# Minibinder mutations against a Lachnospiraceae DUF2399 protein

The surface covered by the binder included strands of the target's β-sheet and the helices beside them. The target was a DUF2399 domain-containing protein from Lachnospiraceae, possibly just one domain of it, and the binder had 94 residues. All structures and binding effects were computed rather than measured, and may be mistaken.

Target sequence: MVSCYLIHNLKNSDYTLLCTSGQPRSVAQVLIPYILAGGAEVCYNGDIASDGICIADRLWKKFGDHVHIWRMSPADYVKSLSKEKIGDIGRTKLENISHPILKKTAECMKEKQLAGYQENMLKELLKDMKN

Starting binder: GEFDLSRFDPDDPDDIRFRVREETDDDGEPFLKITIESPDGSATLAFPPPPDPPRYRLSGDLFRIDDGIVVMTLEELAEFIRAYEIRFVFVIDQ

A model of the two together, with the target as the first chain:
């Protein structure tokens, strides 16, 4: 599990890690408003697939610059690629992406029609969190 | 999948359990792990231990020394973030 790997590989980090899971992916959306209300900013990462991009974009639309999109750029997408297709329903979800970086990632995803997964990015995610 | 916020009542602490433990990472450094359990998912929040002495103590029985199970509201989570001066939270949403 990505969450287990990241949690157990922290070292002397001043950063806080929130790992959420479940179906639907709703736990992060419930918790983030309270994290922001406490005064923290959020760096959000999800799978670079149609649902993950939509959730990230929704959070950014709702909370603005207090939610930073973390490691979901076009370059990150290419590194994260899997063999899983996003399908026509997934492709349709990409039409209303507003965040400027996620919009570019969505265009790449429409062309390739493949999902990108967090487990393909573990070293990059961990490096971002270390001193 | 379907998002259902009715399963997370921010005013009912019995719907959310926060398990708080001090754990050790692979380099032997301590960190605090707060785990949220719910019927539809889970969350784990990991961060460095609070400074000694802590600037803010959550009221009531929010921490149990013996087993680390604590119950708090979502508003108390916000107070925890504020009291420990957490600046950035990295979120991995699976």
């Amino acid at each position: 599990m990505v969450s287990c790997y990241l949690i157990h590989n922290l070292k002397n980090s001043d950063y806080t890690l929130l790992c959420t899971s479940g179906q639907p992916r709703s736990v992060a959306q419930v918790l983030i408003p309270y994290i922001l209300a406490g005064g923290a900013e959020v760096c959000y990462n999800g799978d670079i697939a149609s649902d993950g991009i939509c959730i990230a974009d929704r959070l950014w639309k709702k909370f603005g610059d207090h939610v930073h999109i973390w490691r979901m750029s076009p370059a990150d997408y290419v590194k994260s690629l899997s063999k899983e297709k996003i399908g026509d329903i997934g492709r349709t979800k990409l039409e209303n992406i507003s965040h400027p970086i996620l919009k570019k990632t969505a265009e790449c995803m429409k062309e390739k029609q493949l999902a990108g997964y967090q487990e393909n990015m573990l070293k990059e995610l961990l490096k971002d969190m270390k001193n | 999948g379907e998002f259902d916020l009715s399963r997370f009542d921010p005013d009912d602490p019995d719907d959310i359990r926060f398990r708080v433990r001090e754990e050790t990472d692979d380099d032997g450094e301590p960190f605090l792990k707060i785990t949220i359990e719910s019927p539809d998912g889970s969350a784990t929040l990991a961060f460095p231990p609070p400074p000694d002495p802590p600037r803010y103590r959550l009221s009531g029985d929010l921490f149990r020394i013996d087993d680390g199970i604590v119950v708090m509201t979502l508003e108390e989570l916000a107070e925890f973030i504020r009291a420990y001066e957490i600046r950035f939270v990295f979120v991995i949403d699976q």

Each mutant was built from and compared with the working design, the best binder up to that point. Mutations were made together, so individual explanations are inferences.

1. With Thr44→Glu and Leu45→Met installed in strand 3, the binder was predicted to be superior. Glu44 kept its backbone pairing with target Cys19 and traded contact with target Ile7 for hydrogen bonds to Ser3 and Cys4, plausibly through its longer polar reach. Met45 retained target Leu18 but left Thr16. This became the working design.

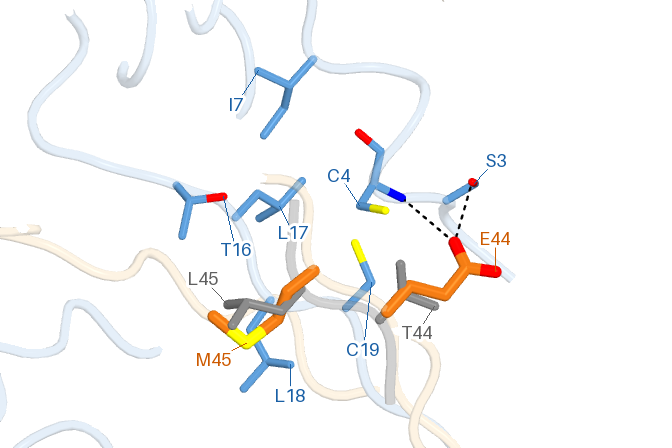
Thr44→Glu and Leu45→Met near target Ser3, Cys4 and Leu18, with old side chains gray, new ones orange and target residues blue. Dashes in these pictures mark polar contacts in a single prediction; some don't hold up in repeat predictions, and the text doesn't count them.

2. For Met45→Leu, Phe88→Trp and Val91→Pro, predicted affinity worsened sharply, and the binder could not be placed reliably. In strand 6, Val91 had paired with the backbone of target Cys43 and Asn45. Proline lacks an amide hydrogen and probably disrupted that pairing, though the other mutations may have contributed.

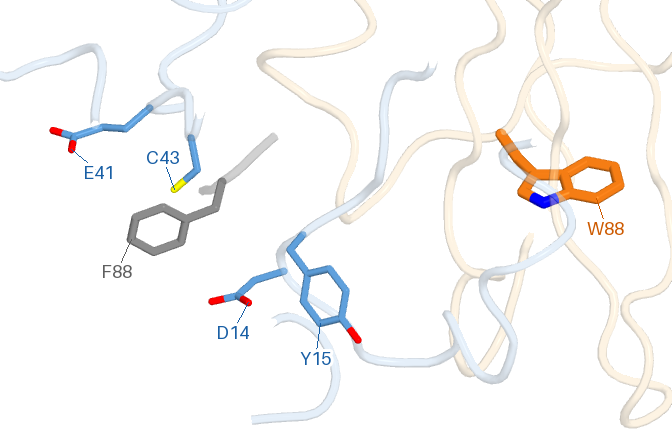
Phe88→Trp, overlaid on the earlier pose, near target Asp14, Tyr15 and Glu41.

3. The computed outcome for Phe3→Val, Ala43→Ile and Ala78→Gln was a loss. Loop position 3 had no consistent contact either way. Ile43 added target Val27, and Gln78 in helix 1 added target Tyr34. However, binder Ser42 and Glu44 lost hydrogen bonds to target Ser21 and Ser3, so the bulkier Ile43 may have disturbed strand 3.

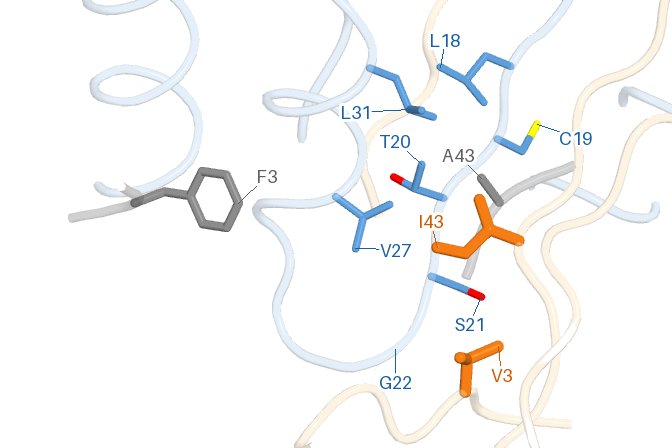
Ala43→Ile and Phe3→Val, with target Thr20, Ser21 and Val27.

4. The binder with Ala43→Gly, Phe90→Ala and Val91→Ile was predicted to outbind the working design, and replaced it. Ile91 kept its backbone pairing and reached target Ile32, perhaps filling a hydrophobic space more fully. Ala90 gave up target Cys43 but still met Tyr15, Trp70 and Met129, while Gly43 only grazed the target. Binder Asp12 gained a hydrogen bond to target Tyr34.

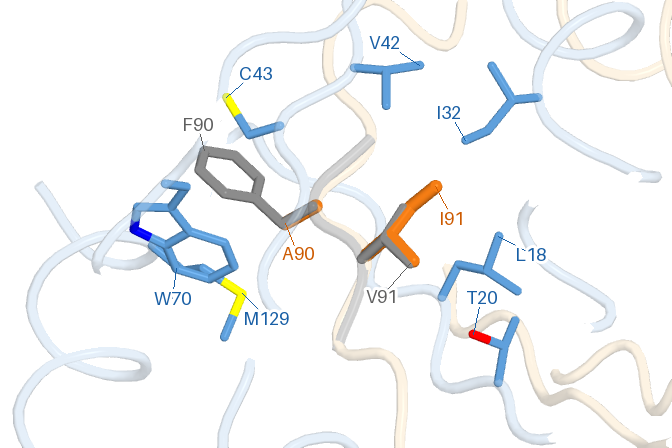
Val91→Ile and Phe90→Ala among target Leu18, Ile32, Val42 and Trp70.

5. Once Phe8→Tyr, Ala78→Asn and Val89→Pro were made, the modelled interaction was severely undermined. Pro89, within strand 6, lost the backbone bond to target Glu41 and contact with Ile35. Tyr8 left target Pro33, Lys62 and Phe63, and Asn78 left target Ala37. Both sheet pairing and loop packing apparently suffered.

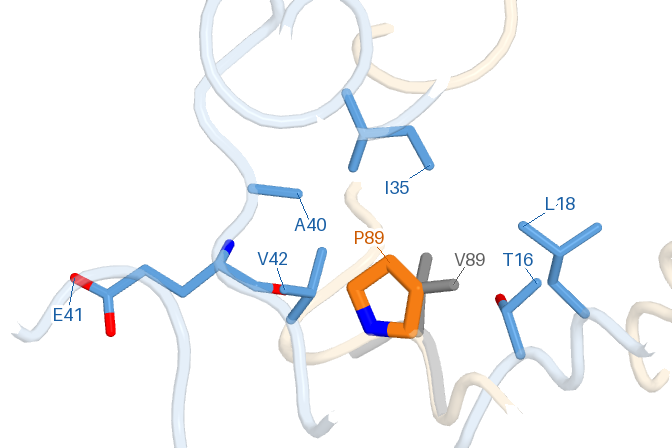
Val89→Pro near target Ile35, Ala40, Glu41 and Val42.

6. The predicted effect of Phe18→Leu, Ala46→Tyr and Arg87→Pro was favorable. Tyr46 kept target Ile7 and added side-chain contact with Leu17, a hydrophobic patch suited to a ring. Pro87 met target Asp14 and retained the backbone bond to Glu41, probably tolerated because it sat in the loop before strand 6. Leu18 in strand 1 lost target Leu31. All three were carried forward.

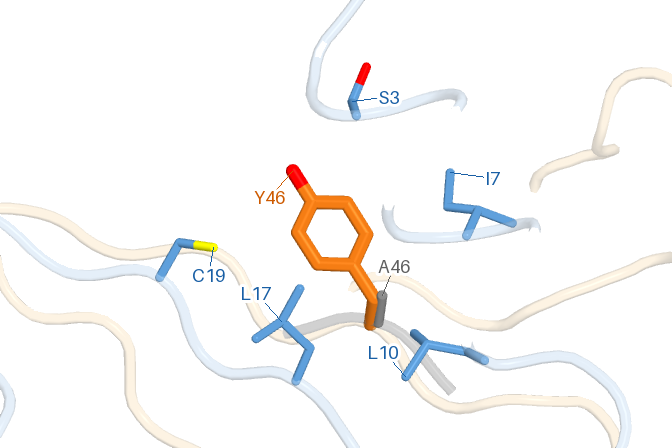
Ala46→Tyr beside target Ile7, Leu10 and Leu17.

7. With Leu5→Ala, Ser38→Val and Leu77→Phe installed, the binder was expected to be inferior. Phe77 in helix 1 settled against target Leu31, Tyr34 and Ile35, while Val38 remained marginal. The shorter Ala5 lost target Ala37, and binder Asp12 lost target Tyr34, suggesting a loosened N-terminal loop.

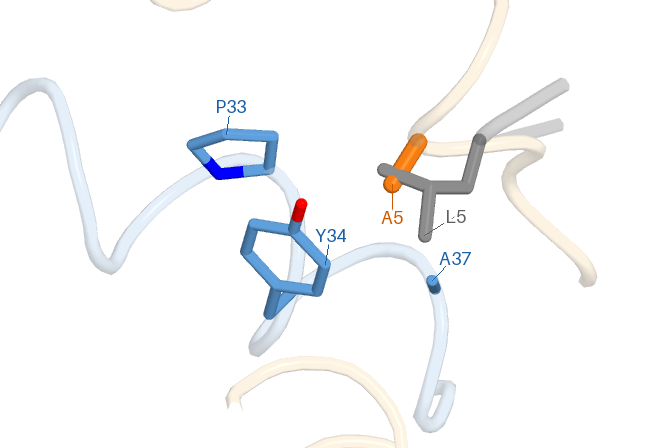
Leu5→Ala beside target Pro33, Tyr34 and Ala37.

8. For Glu2→His, Pro13→Leu and Asp93→Tyr, computed affinity worsened. Asp93, in strand 6, had hydrogen-bonded to target Thr20, Ser26, Tyr44 and Gln118. Tyr93 exchanged these bonds for packing and a bond to the target Gly22 backbone, probably a poor trade at a polar site. In the N-terminal loop, Leu13 kept target Val30 and His2 made no lasting contact.

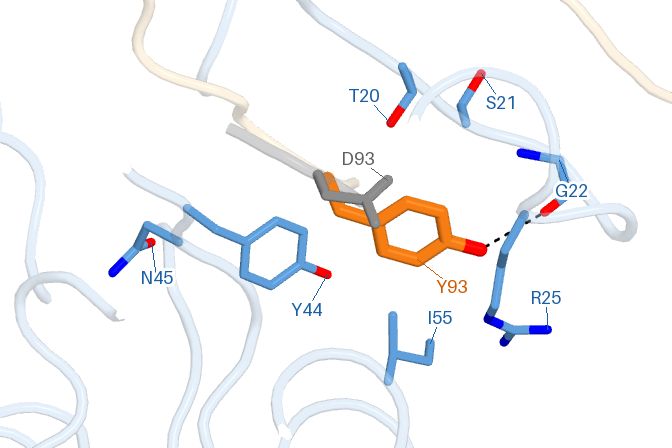
Asp93→Tyr among target Thr20, Gly22, Tyr44 and Ile55.

9. The predicted outcome for Gly41→Leu and Ile81→Leu was a loss. Leu41 in strand 3 reached target Arg25 and Val27, and Leu81 in helix 1 kept target Ile35 and Gly38. Binder Asp12 and Pro13 lost target Tyr34 and Val30, but the mutated residues' own contacts did not explain the result.

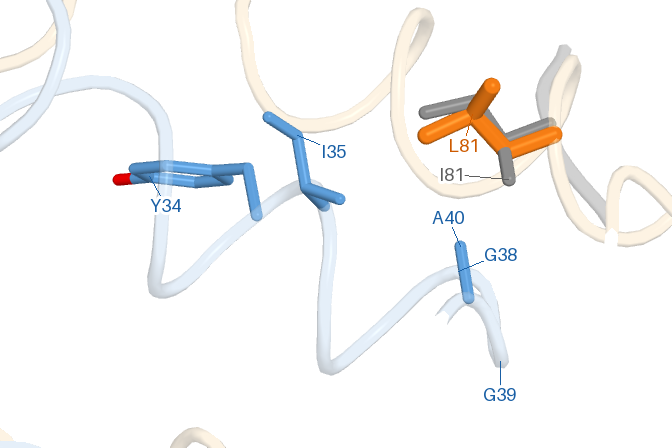
Ile81→Leu beside target Ile35 and Gly38.

10. The binder with Leu77→Val and Ala90→Pro was predicted to underperform the working design. Val77, like the leucine, only brushed the target. Pro90 lost the backbone bond to target Thr16 and contact with Tyr15, consistent with proline interrupting strand pairing.

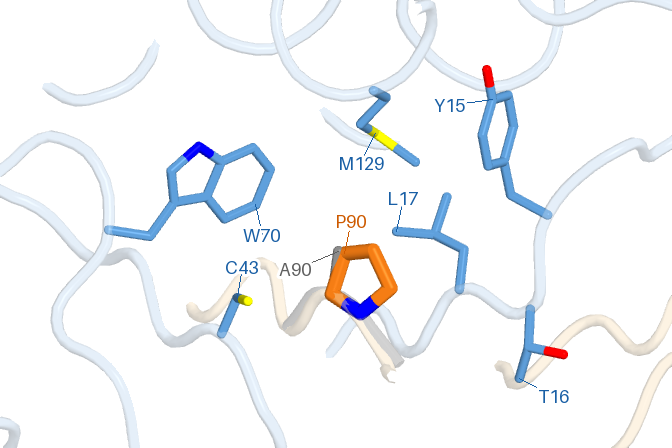
Ala90→Pro near target Tyr15, Thr16, Leu17 and Trp70.

11. Once Phe8→Tyr and Phe47→His were made, the computed interaction was undermined. His47 in strand 3 replaced packing against target Thr16 with a hydrogen bond. Tyr8 again abandoned target Pro33, Lys62 and Phe63, suggesting that this site accommodated the added hydroxyl poorly.

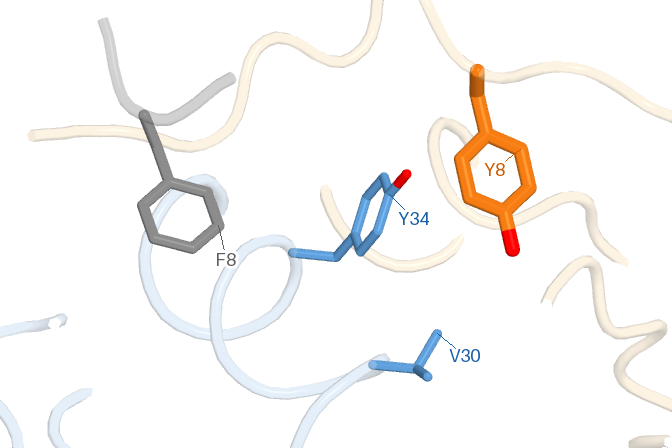
Phe8→Tyr, with the old binder overlaid on the new pose, near target Val30 and Tyr34.

12. The modelled effect of Leu5→Tyr, Asp12→Glu and Ile36→Leu was unfavorable. Tyr5 lost target Tyr34, and the longer Glu12 lay against target Val30 instead of hydrogen-bonding to Tyr34. Leu36 in strand 2 kept target Val27 and Leu31, making the loop mutations the likelier cause.

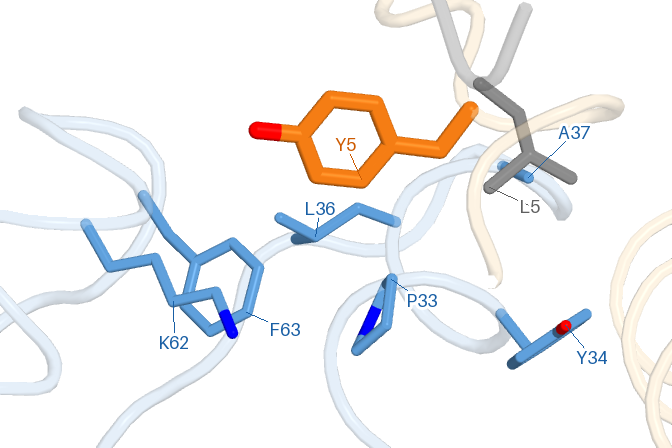
Leu5→Tyr near target Pro33, Tyr34 and Ala37.

13. With Phe3→Leu, Phe31→Val and Glu44→Asp installed, the binder was predicted to be inferior. Phe3 had by then come to lie across target Pro33, Leu36, Ala37 and His66, and the smaller Leu3 kept only Leu36. Val31 and Asp44 retained target Ile7 and Cys19 respectively, pointing toward the lost ring at position 3.

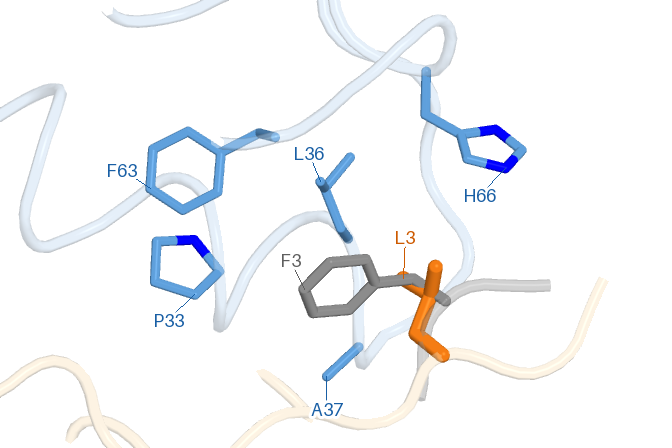
Phe3→Leu near target Pro33, Leu36, Ala37 and His66.

14. For Asp27→Trp and Asp93→Leu, expected affinity worsened. Loop residue Trp27 gave up a salt bridge with target Lys11 to rest against Cys4, Tyr5 and His8, although binder Glu29 picked up the lysine. Leu93 contacted target Tyr44 and Ile55, but its nonpolar side chain could not replace the aspartate's hydrogen bonds.

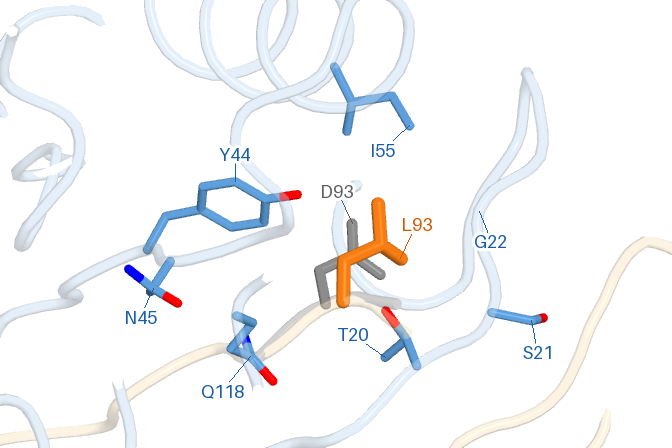
Asp93→Leu among target Thr20, Tyr44, Ile55 and Gln118.

15. The predicted outcome for Phe47→Lys, Pro48→His and Ala90→Met was a wash. Lys47 traded target Thr16 for a salt bridge with Asp14, and loop residue His48 hydrogen-bonded to the backbone of target Ser13 and Tyr15. Met90 preserved strand pairing. Losses elsewhere, including binder Asp25's salt bridge with target Lys11, may have offset the gains. The mutations were not kept.

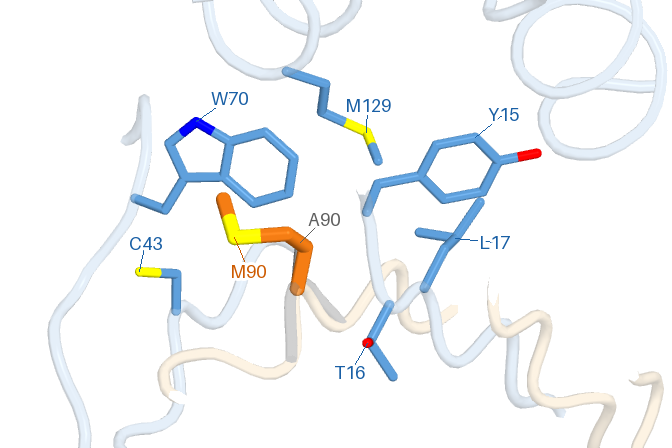
Ala90→Met near target Cys43, Trp70 and Met129.

16. The binder with Phe31→Ile and Phe88→Val roughly matched the working design in predicted binding, and did not replace it. Ile31 lost target Ile7. Val88 lost target Asp14 and Glu41 but kept Tyr15 and the backbone bond to Thr16. Neither ring appeared essential.

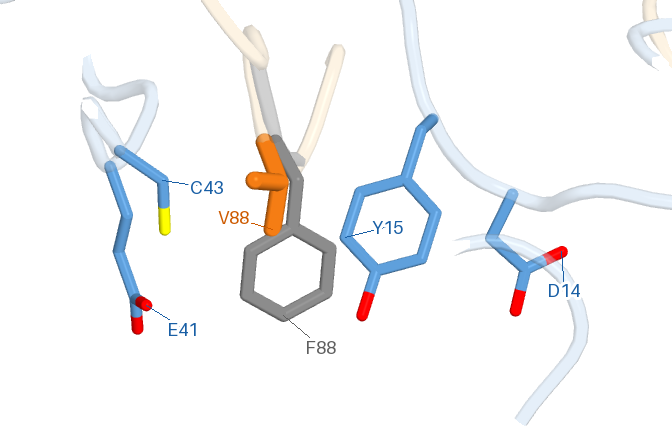
Phe88→Val near target Asp14, Tyr15 and Glu41.

17. Once Tyr46→Phe and Val89→Ser were made, the modelled interaction was undermined. Phe46 retained the tyrosine's contacts. Ser89 kept its backbone pairing and hydrogen-bonded to target Thr16, but lost target Ile35. Removing a hydrophobic, strand-favoring valine was the likelier cost.

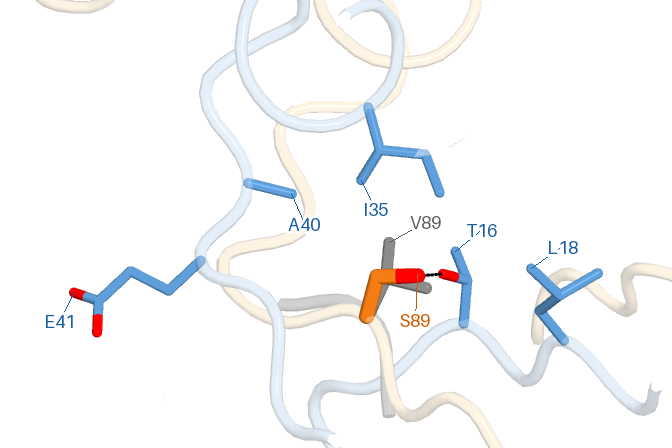
Val89→Ser near target Thr16, Leu18 and Ile35.

## Final design

Mutant 6 was the best overall, with a confidently modelled interface and predicted binding far better than the start. It carried Phe18→Leu, Ala43→Gly, Thr44→Glu, Leu45→Met, Ala46→Tyr, Arg87→Pro, Phe90→Ala and Val91→Ile.

Final binder: GEFDLSRFDPDDPDDIRLRVREETDDDGEPFLKITIESPDGSGEMYFPPPPDPPRYRLSGDLFRIDDGIVVMTLEELAEFIRAYEIPFVAIIDQ

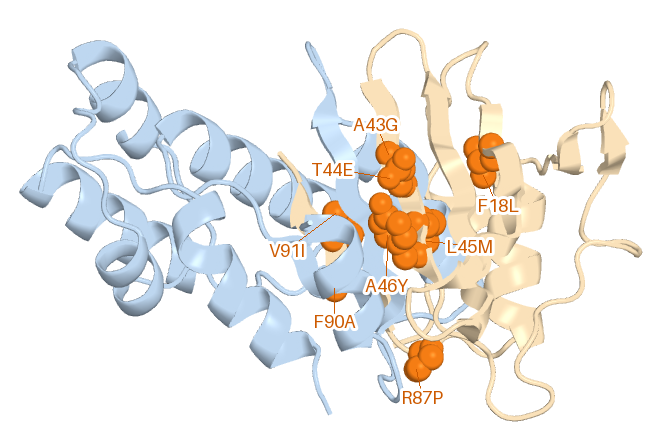
The final complex, with the target pale blue, the binder pale orange and mutated side chains as orange spheres.

## What the predictions favored

The predictions favored unbroken backbone pairing, with binder strand 6 between target segments 16–20 and 41–45, and strand 3 along target residues 17–21. Side-chain preferences were less certain, since no mutation was tested alone.

In strand 6, the favored residues were hydrophobic Val89 and Ile91, against target Ile35 and Ile32, and a short, polar Asp93 for target Thr20, Ser26 and Tyr44. Binder positions 88 and 90 accepted different sizes. Strand 3 did best with a small residue at 43 and a ring at 46, over target Ile7 and Leu17.

The N-terminal loop did best with hydrophobic Phe3, Leu5 and Phe8 around target Pro33, and Asp12 bonded to target Tyr34. That bond vanished in many mutants predicted to be weaker, even when the mutations lay elsewhere.

The changes to avoid, by these predictions, were proline at binder positions 89–91, serine at 89, tyrosine or leucine at 93, tyrosine at 8, and smaller side chains at 3 or 5.